# A nanobody against a Bacteroidota 3-hydroxyacyl-[acyl-carrier-protein] dehydratase

The surface this nanobody covers on the dehydratase is a stretch of β-sheet, carrying both hydrophobic and charged side chains, together with two neighbouring loops. All structures and binding effects described here come from prediction, and none from measurement.

Target sequence: MKLNGDFYDLVASLPASAGVVYGFDVKLNPEHMIYKAHFPGYPVTPGVCLLQMAAELASIAENRLLEAHIVKNMKFTDVVSPERDTRLTFIFTSRVPVEGTGVKVQGEIIETGCPERVFSKFSLTLTDRNF

Starting nanobody: QVQLQESGGGLVQAGGSLRLSCAASGSTSNIYLMGWYRQAPGKEREQVAGIYAPGNTVYADSVKGRFTISRDNDTVYLQMNSLKPEDTAVYYCAARAVIPGSGGEIETYWGQGTQVTVSS

A model of the two together, with the target as the first chain:
Amino acid sequence: MKLNGDFYDLVASLPASAGVVYGFDVKLNPEHMIYKAHFPGYPVTPGVCLLQMAAELASIAENRLLEAHIVKNMKFTDVVSPERDTRLTFIFTSRVPVEGTGVKVQGEIIETGCPERVFSKFSLTLTDRNF
Amino acid sequence: QVQLQESGGGLVQAGGSLRLSCAASGSTSNIYLMGWYRQAPGKEREQVAGIYAPGNTVYADSVKGRFTISRDNDTVYLQMNSLKPEDTAVYYCAARAVIPGSGGEIETYWGQGTQVTVSS
């Protein structure tokens, strides 16, 4: 399922710097049918959507079609409300190729520009979709 | 390990200006985001502005056009113009850094805060 351009839009890419290998600013679509269908009146961003977003953004950075094959760790530390939290930044701090065609990535999801507000920390093994 | 030292707070008349500074020391090469927060009496702490290591900036709506965040090496500045009484708060510097040798761990560091008081 592709969420980019539908559930969220990519606003900007952050180049590698200061221990960050790549980063992305995104804007959620608070009017998306996912919010209306599952939590109409108290919308909450599903964790599986955040996971899929991380895989899609990593695919852009790696110039590969990647999917989350194994979720080693994805901790949700705060709720992403589309009413309050429409601007998110995905910060990737590690990418390590694994044998075969995979890559292990680590990172976090924060409120854009906000050093204190962390929504999730993740460690994922991504694999080529066609391999 | 990052230490943050704030300066530049004080008392100023409405319409005036102040410039806050936050000097980072220690393991500063891995700071990917620095920012300013403020907390007024009886209110929750709120983000004022942030600056990423590549230079991208973010501002709270309440300060856009009046405040400018900038960075020179390991020092971050907040230029505050057209100050209003509602800008009165303790201003905190914060930094989020990737810990060297940790395999990607990230920590947040805080300064002690500096008082800004804007009189009418």

Residues are numbered sequentially along each chain, without an antibody numbering scheme. Every mutation is in the binder, and each mutant is built on and compared with the incumbent, the best design up to that point.

## CDR1 and CDR2 at the target's loops

The binder's Ile31, in CDR1, only grazes the target's Ala18, and Gly50, in CDR2, just reaches the target's Gly113. Do Ile31→Phe and Gly50→Ser together strengthen or weaken the complex? They are predicted to strengthen it, and this mutant becomes the incumbent. Phe31 still only grazes Ala18, while Ser50 rests against Gly113 and hydrogen-bonds to its backbone. That bond is a plausible cause, though this comparison alone cannot separate the mutations.

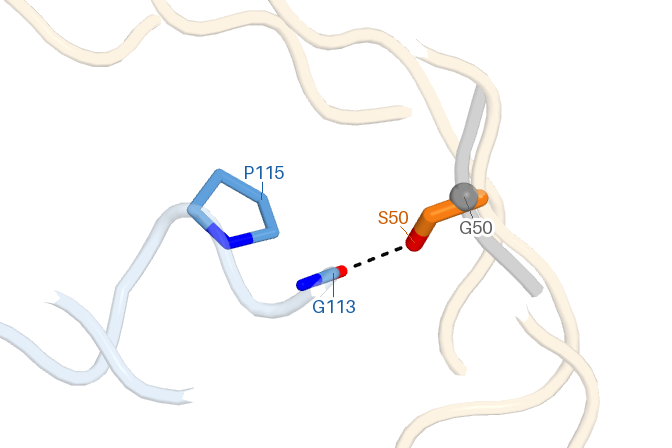
Gly50→Ser beside Gly113 and Pro115, with the old side chain gray, the new one orange and target residues blue. Only one of the repeated predictions is pictured each time, with dashes for its possible hydrogen bonds; the text follows the consensus of the predictions, so the two can differ.

Tyr32, in CDR1, lies against the target's Val20 and Ile91 and hydrogen-bonds to its Glu108. Does the Tyr32→Glu mutant bind more or less avidly than the incumbent? Far less avidly, the prediction says, and no reliable binding position emerges. Glutamate probably fails twice over, removing the ring from a hydrophobic patch and bringing a negative charge toward Glu108.

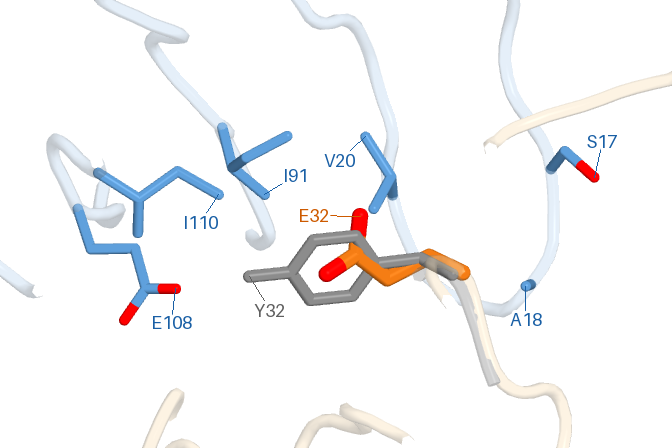
Tyr32→Glu, laid onto the earlier design's pose, with the target's Val20, Ile91 and Glu108.

Pro54, in CDR2, sits against the target's Pro15 and Ser17. What does Pro54→Asn do to affinity? Predicted affinity drops steeply, and the binder can no longer be placed with confidence. Proline offers a compact nonpolar ring and restrains the backbone, and asparagine may be unable to replace either feature.

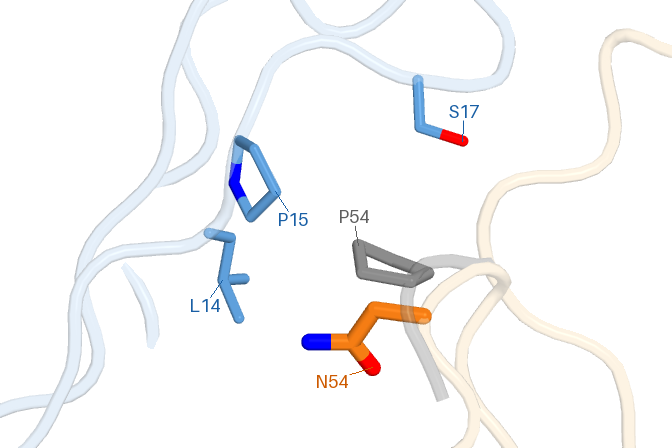
Pro54→Asn near the target's Leu14, Pro15 and Ser17.

Ser29, in CDR1, has no lasting contact with the target, whereas Tyr32 touches the target's Val20, Ile91 and Glu108. Does pairing Ser29→Gln with Tyr32→Glu strengthen or weaken the complex? It greatly weakens the modelled complex, whose arrangement becomes uncertain. Tyr32→Glu does this by itself, so we learn only that Gln29 does not compensate.

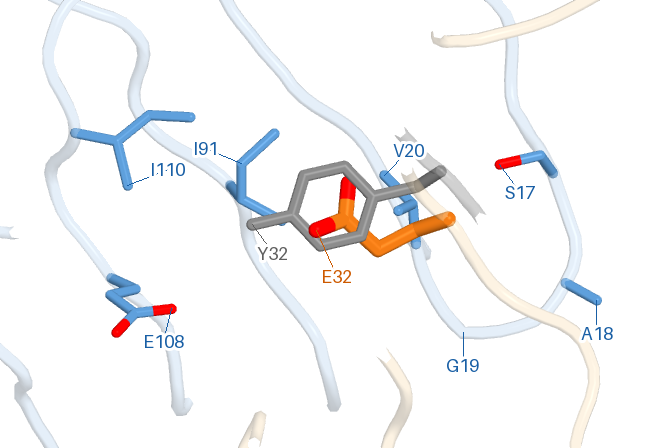
Tyr32→Glu among the target's Ala18, Val20, Ile91 and Glu108.

## The sheet around Ile91 and its rim

Ala53, in CDR2, brushes the target's Ser17 and Ala18, and Ile106, in CDR3, leans on the target's Thr93 and Glu108. Does a mutant with Ala53→Asp and Ile106→Met bind more or less avidly? It is expected to bind far less avidly, and it yields no trustworthy complex. Aspartate may be costly to shield from water, or the longer methionine may crowd the sheet. Neither mutation is tested alone, so the cause remains open.

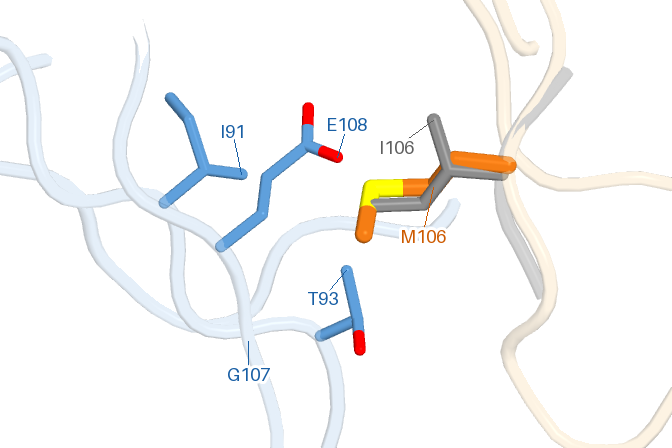
Ile106→Met beside the target's Ile91, Thr93 and Glu108.

The ring of the binder's Tyr32 covers the target's Val20 and Ile91, and its hydroxyl can reach Glu108. How does Tyr32→Ile affect affinity? Computed affinity falls sharply, with no dependable docking. Hydrophobic character alone seems insufficient here, since isoleucine lacks the tyrosine's reach, flat face and hydrogen-bonding group.

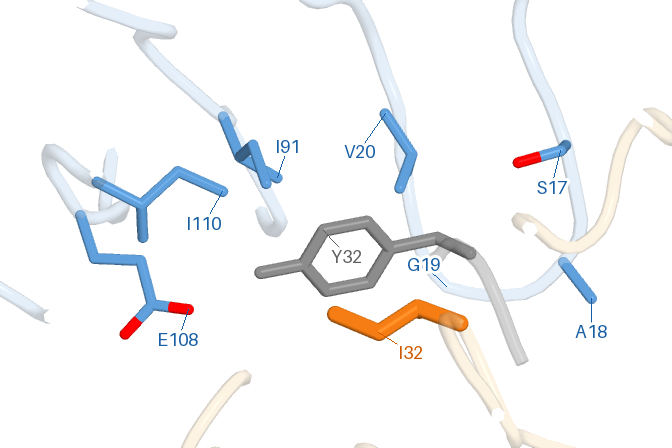
Tyr32→Ile with the target's Val20, Ile91, Glu108 and Ile110.

Now take Tyr32, on that same patch, together with Ala53, which lightly touches the target's Ser17 and Ala18. Do Tyr32→Ile and Ala53→Tyr strengthen or weaken the complex? They are predicted to weaken it greatly, although this time the contacts can be read. Ile32 keeps Val20 and Ile91 but loses the bond to Glu108. Tyr53 spreads over the target's Leu14, Ser17, Val20, Gly23 and Ile91, and hydrogen-bonds to the backbone of Pro15 and Gly23.

Elsewhere, the binder's Ser50 loses its bond to the target's Gly113, Leu33 leaves that same glycine, and Tyr37 leaves the target's Pro115. The new ring may anchor one side of the binder while shifting the other out of place.

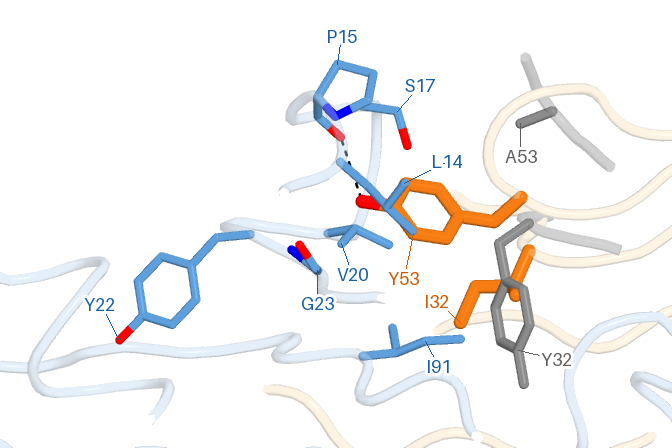
Ala53→Tyr and Tyr32→Ile near the target's Leu14, Pro15, Val20, Gly23 and Ile91, with the old binder laid onto the new pose.

The incumbent's Phe31 makes only glancing contact with the target's Ala18. Does the Phe31→Ile mutant bind more or less avidly? More avidly, by prediction, and it becomes the incumbent. Ile31 touches Ala18 just as lightly, so the contacts do not explain the gain. The mutant differs from the start only by Gly50→Ser, however, which lets us credit the serine with the earlier improvement.

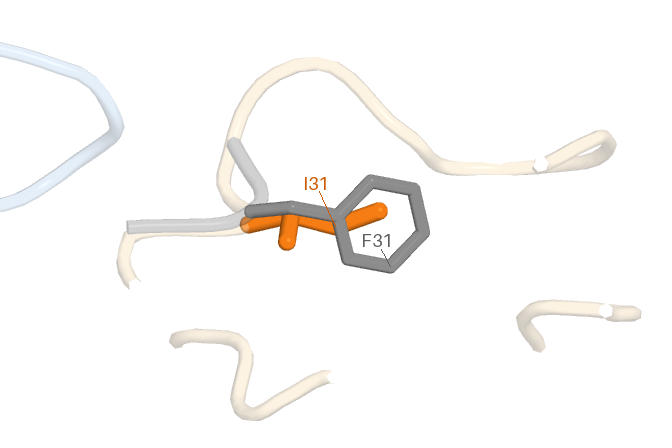
Phe31→Ile, with no target residue close enough to be drawn.

## CDR2 around Leu14 and Pro15

The binder's Pro54 rests on the target's Pro15 and Ser17. What happens to affinity with Pro54→His? The computed affinity decreases a great deal. His54 lies against the target's Leu14 and Pro15 and gives up Ser17. The binder's Asn56 loses Leu14, although its Tyr37 gains contact with the target's Glu116. As with asparagine, losing proline's compact, rigid shape probably spoils the fit of CDR2.

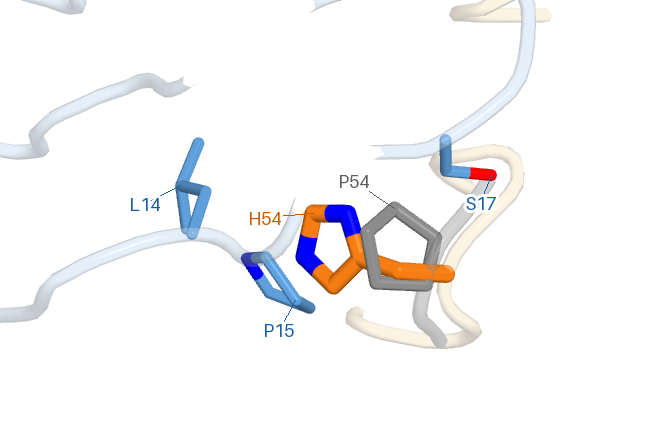
Pro54→His beside the target's Leu14, Pro15 and Ser17.

Asn56, also in CDR2, touches the target's Leu14. Does Asn56→Phe strengthen or weaken the complex? It weakens the predicted complex severely. Phe56 contacts both Leu14 and Pro15, and the binder's Gln47 gains a backbone bond to the target's Gly113. But the binder's Tyr52 abandons the target's Thr89 and its own bond to Gly113, instead touching Pro15 and bonding to its backbone. Displacing this tyrosine likely costs more than the added hydrophobic contact returns.

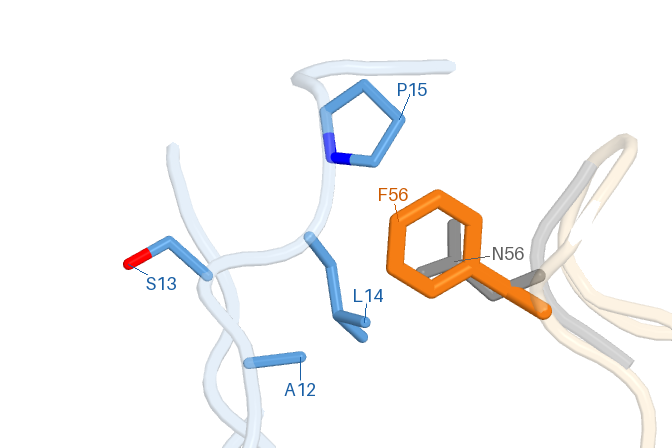
Asn56→Phe near the target's Ser13, Leu14 and Pro15.

In the incumbent, Tyr52 nestles against the target's Leu14, Thr89 and Gly113, hydrogen-bonding to Thr89 and to the Gly113 backbone. Does the Tyr52→Glu mutant bind more or less avidly? Far less avidly in the prediction, which settles on no convincing arrangement. Glutamate probably cannot fill the ring's space, and it would put a charge into partly hydrophobic surroundings.

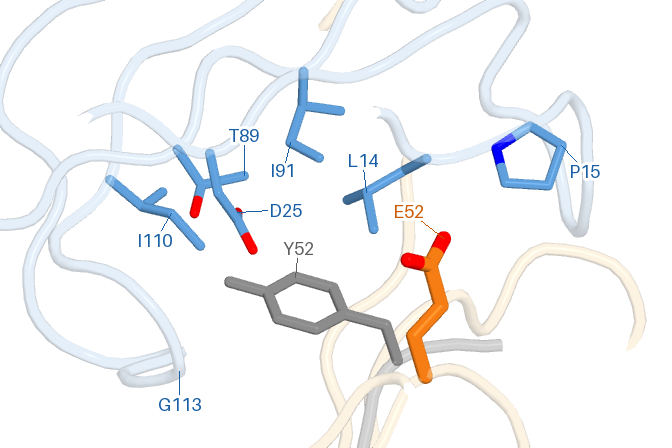
Tyr52→Glu, laid onto the earlier design's pose, with the target's Leu14, Thr89, Ile110 and Gly113.

## The target loop from Thr112 to Pro115

Val58, in CDR2, lies against the target's Thr112 and Gly113. What effect does Val58→Leu have on affinity? Expected affinity falls a long way, and the binder's position becomes uncertain. Both side chains are hydrophobic, so shape is the likely issue: leucine is longer and branches farther from the backbone.

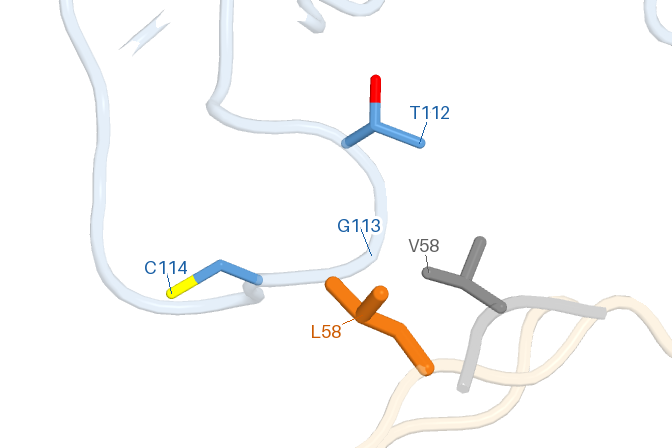
Val58→Leu beside the target's Thr112, Gly113 and Cys114.

The binder's Ser50 touches the target's Gly113 and hydrogen-bonds to its backbone. Does Ser50→Asn strengthen or weaken the complex? It is computed to weaken it greatly, leaving no credible bound structure. Asparagine can also make hydrogen bonds, but it is bulkier. Since serine outperforms both glycine and asparagine, the site seems to want a polar group at just serine's reach.

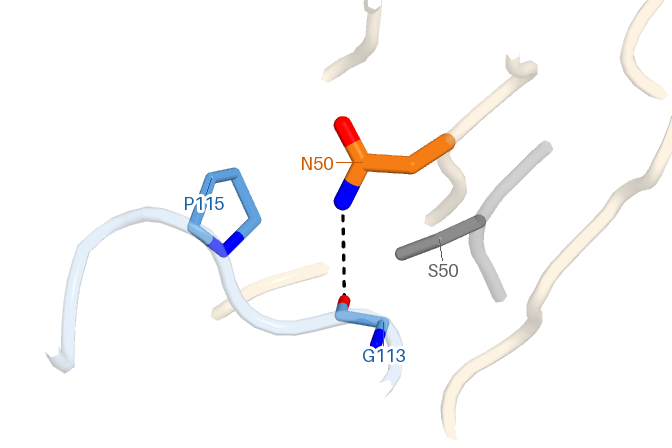
Ser50→Asn next to the target's Gly113 and Pro115.

Leu33, in CDR1, contacts the target's Gly113 and Pro115, while Val58 meets the target's Thr112 and Gly113. Does a mutant with Leu33→Val and Val58→Thr bind more or less avidly? It is predicted to bind far less avidly and cannot be docked reliably. Valine may fall short of the loop, and threonine puts a hydroxyl into a nonpolar contact. Either or both could be responsible.

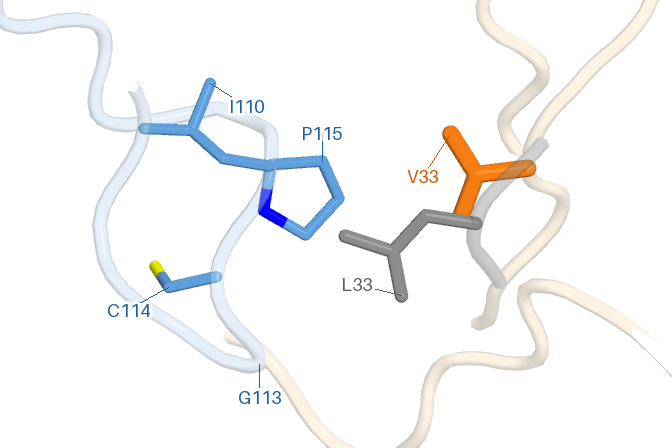
Leu33→Val with the target's Ile110, Gly113, Cys114 and Pro115.

## CDR3 over Thr93 and Glu108

The binder's Ile106 presses against the target's Thr93 and Glu108. How does affinity respond to Ile106→Ala? Predicted affinity rises greatly, and this mutant becomes the incumbent. Ala106 only skims the target's Glu108 and Lys121, while the binder's Leu33 gains contact with the target's Cys114, and its Ala94 with the target's Pro115. Removing hydrophobic bulk from this polar spot may let the binder settle onto the adjacent loop. That would fit the poor showing of the Met106 mutant, though it also carries Asp53.

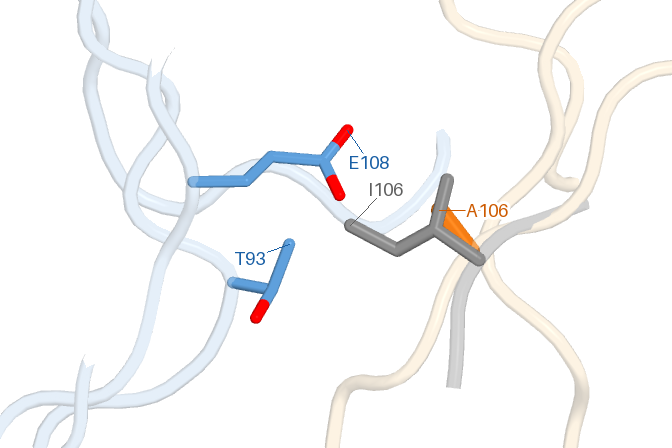
Ile106→Ala beside the target's Thr93 and Glu108.

## What this target wants from a binder

The best design overall carries Gly50→Ser and Ile106→Ala. It is predicted to bind far better than the starting nanobody, with a confidently modelled interface.

Final nanobody: QVQLQESGGGLVQAGGSLRLSCAASGSTSNIYLMGWYRQAPGKEREQVASIYAPGNTVYADSVKGRFTISRDNDTVYLQMNSLKPEDTAVYYCAARAVIPGSGGEAETYWGQGTQVTVSS

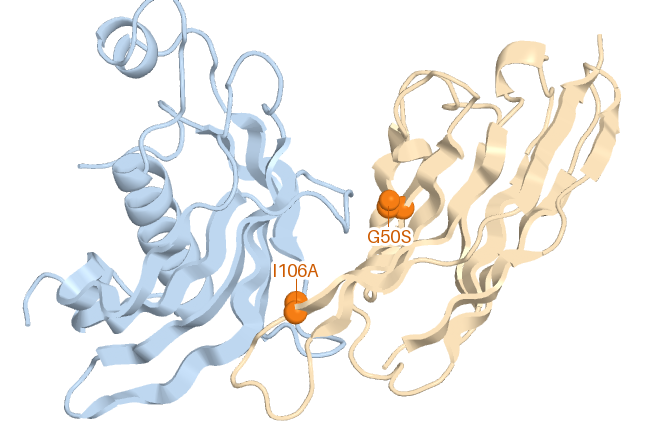
The whole final complex, with the target pale blue, the binder pale orange and the side chains that differ from the start as orange spheres.

The predictions favor tyrosines at binder positions 32 and 52, each combining ring contact with hydrogen bonding. The first serves the target's Val20, Ile91 and Glu108, and the second its Leu14, Thr89 and Gly113. Around Gly113 they favor a close fit, with a small hydroxyl-bearing side chain at binder position 50 and nonpolar support from Leu33 and Val58. Near the target's Leu14 and Pro15, they favor the binder's rigid Pro54 and modestly sized Asn56.

In CDR3 they favor a small residue at 106. The final model also has salt bridges from the binder's Arg96 to the target's Glu108 and from the binder's Glu105 to the target's Lys121, though no mutant tests them.

The predictions argue against glutamate in place of either tyrosine, isoleucine at 32, and larger side chains at 50, 54, 56 or 58. They also suggest judging new contacts by what they displace, since trimming a side chain can suit this surface better than adding a ring.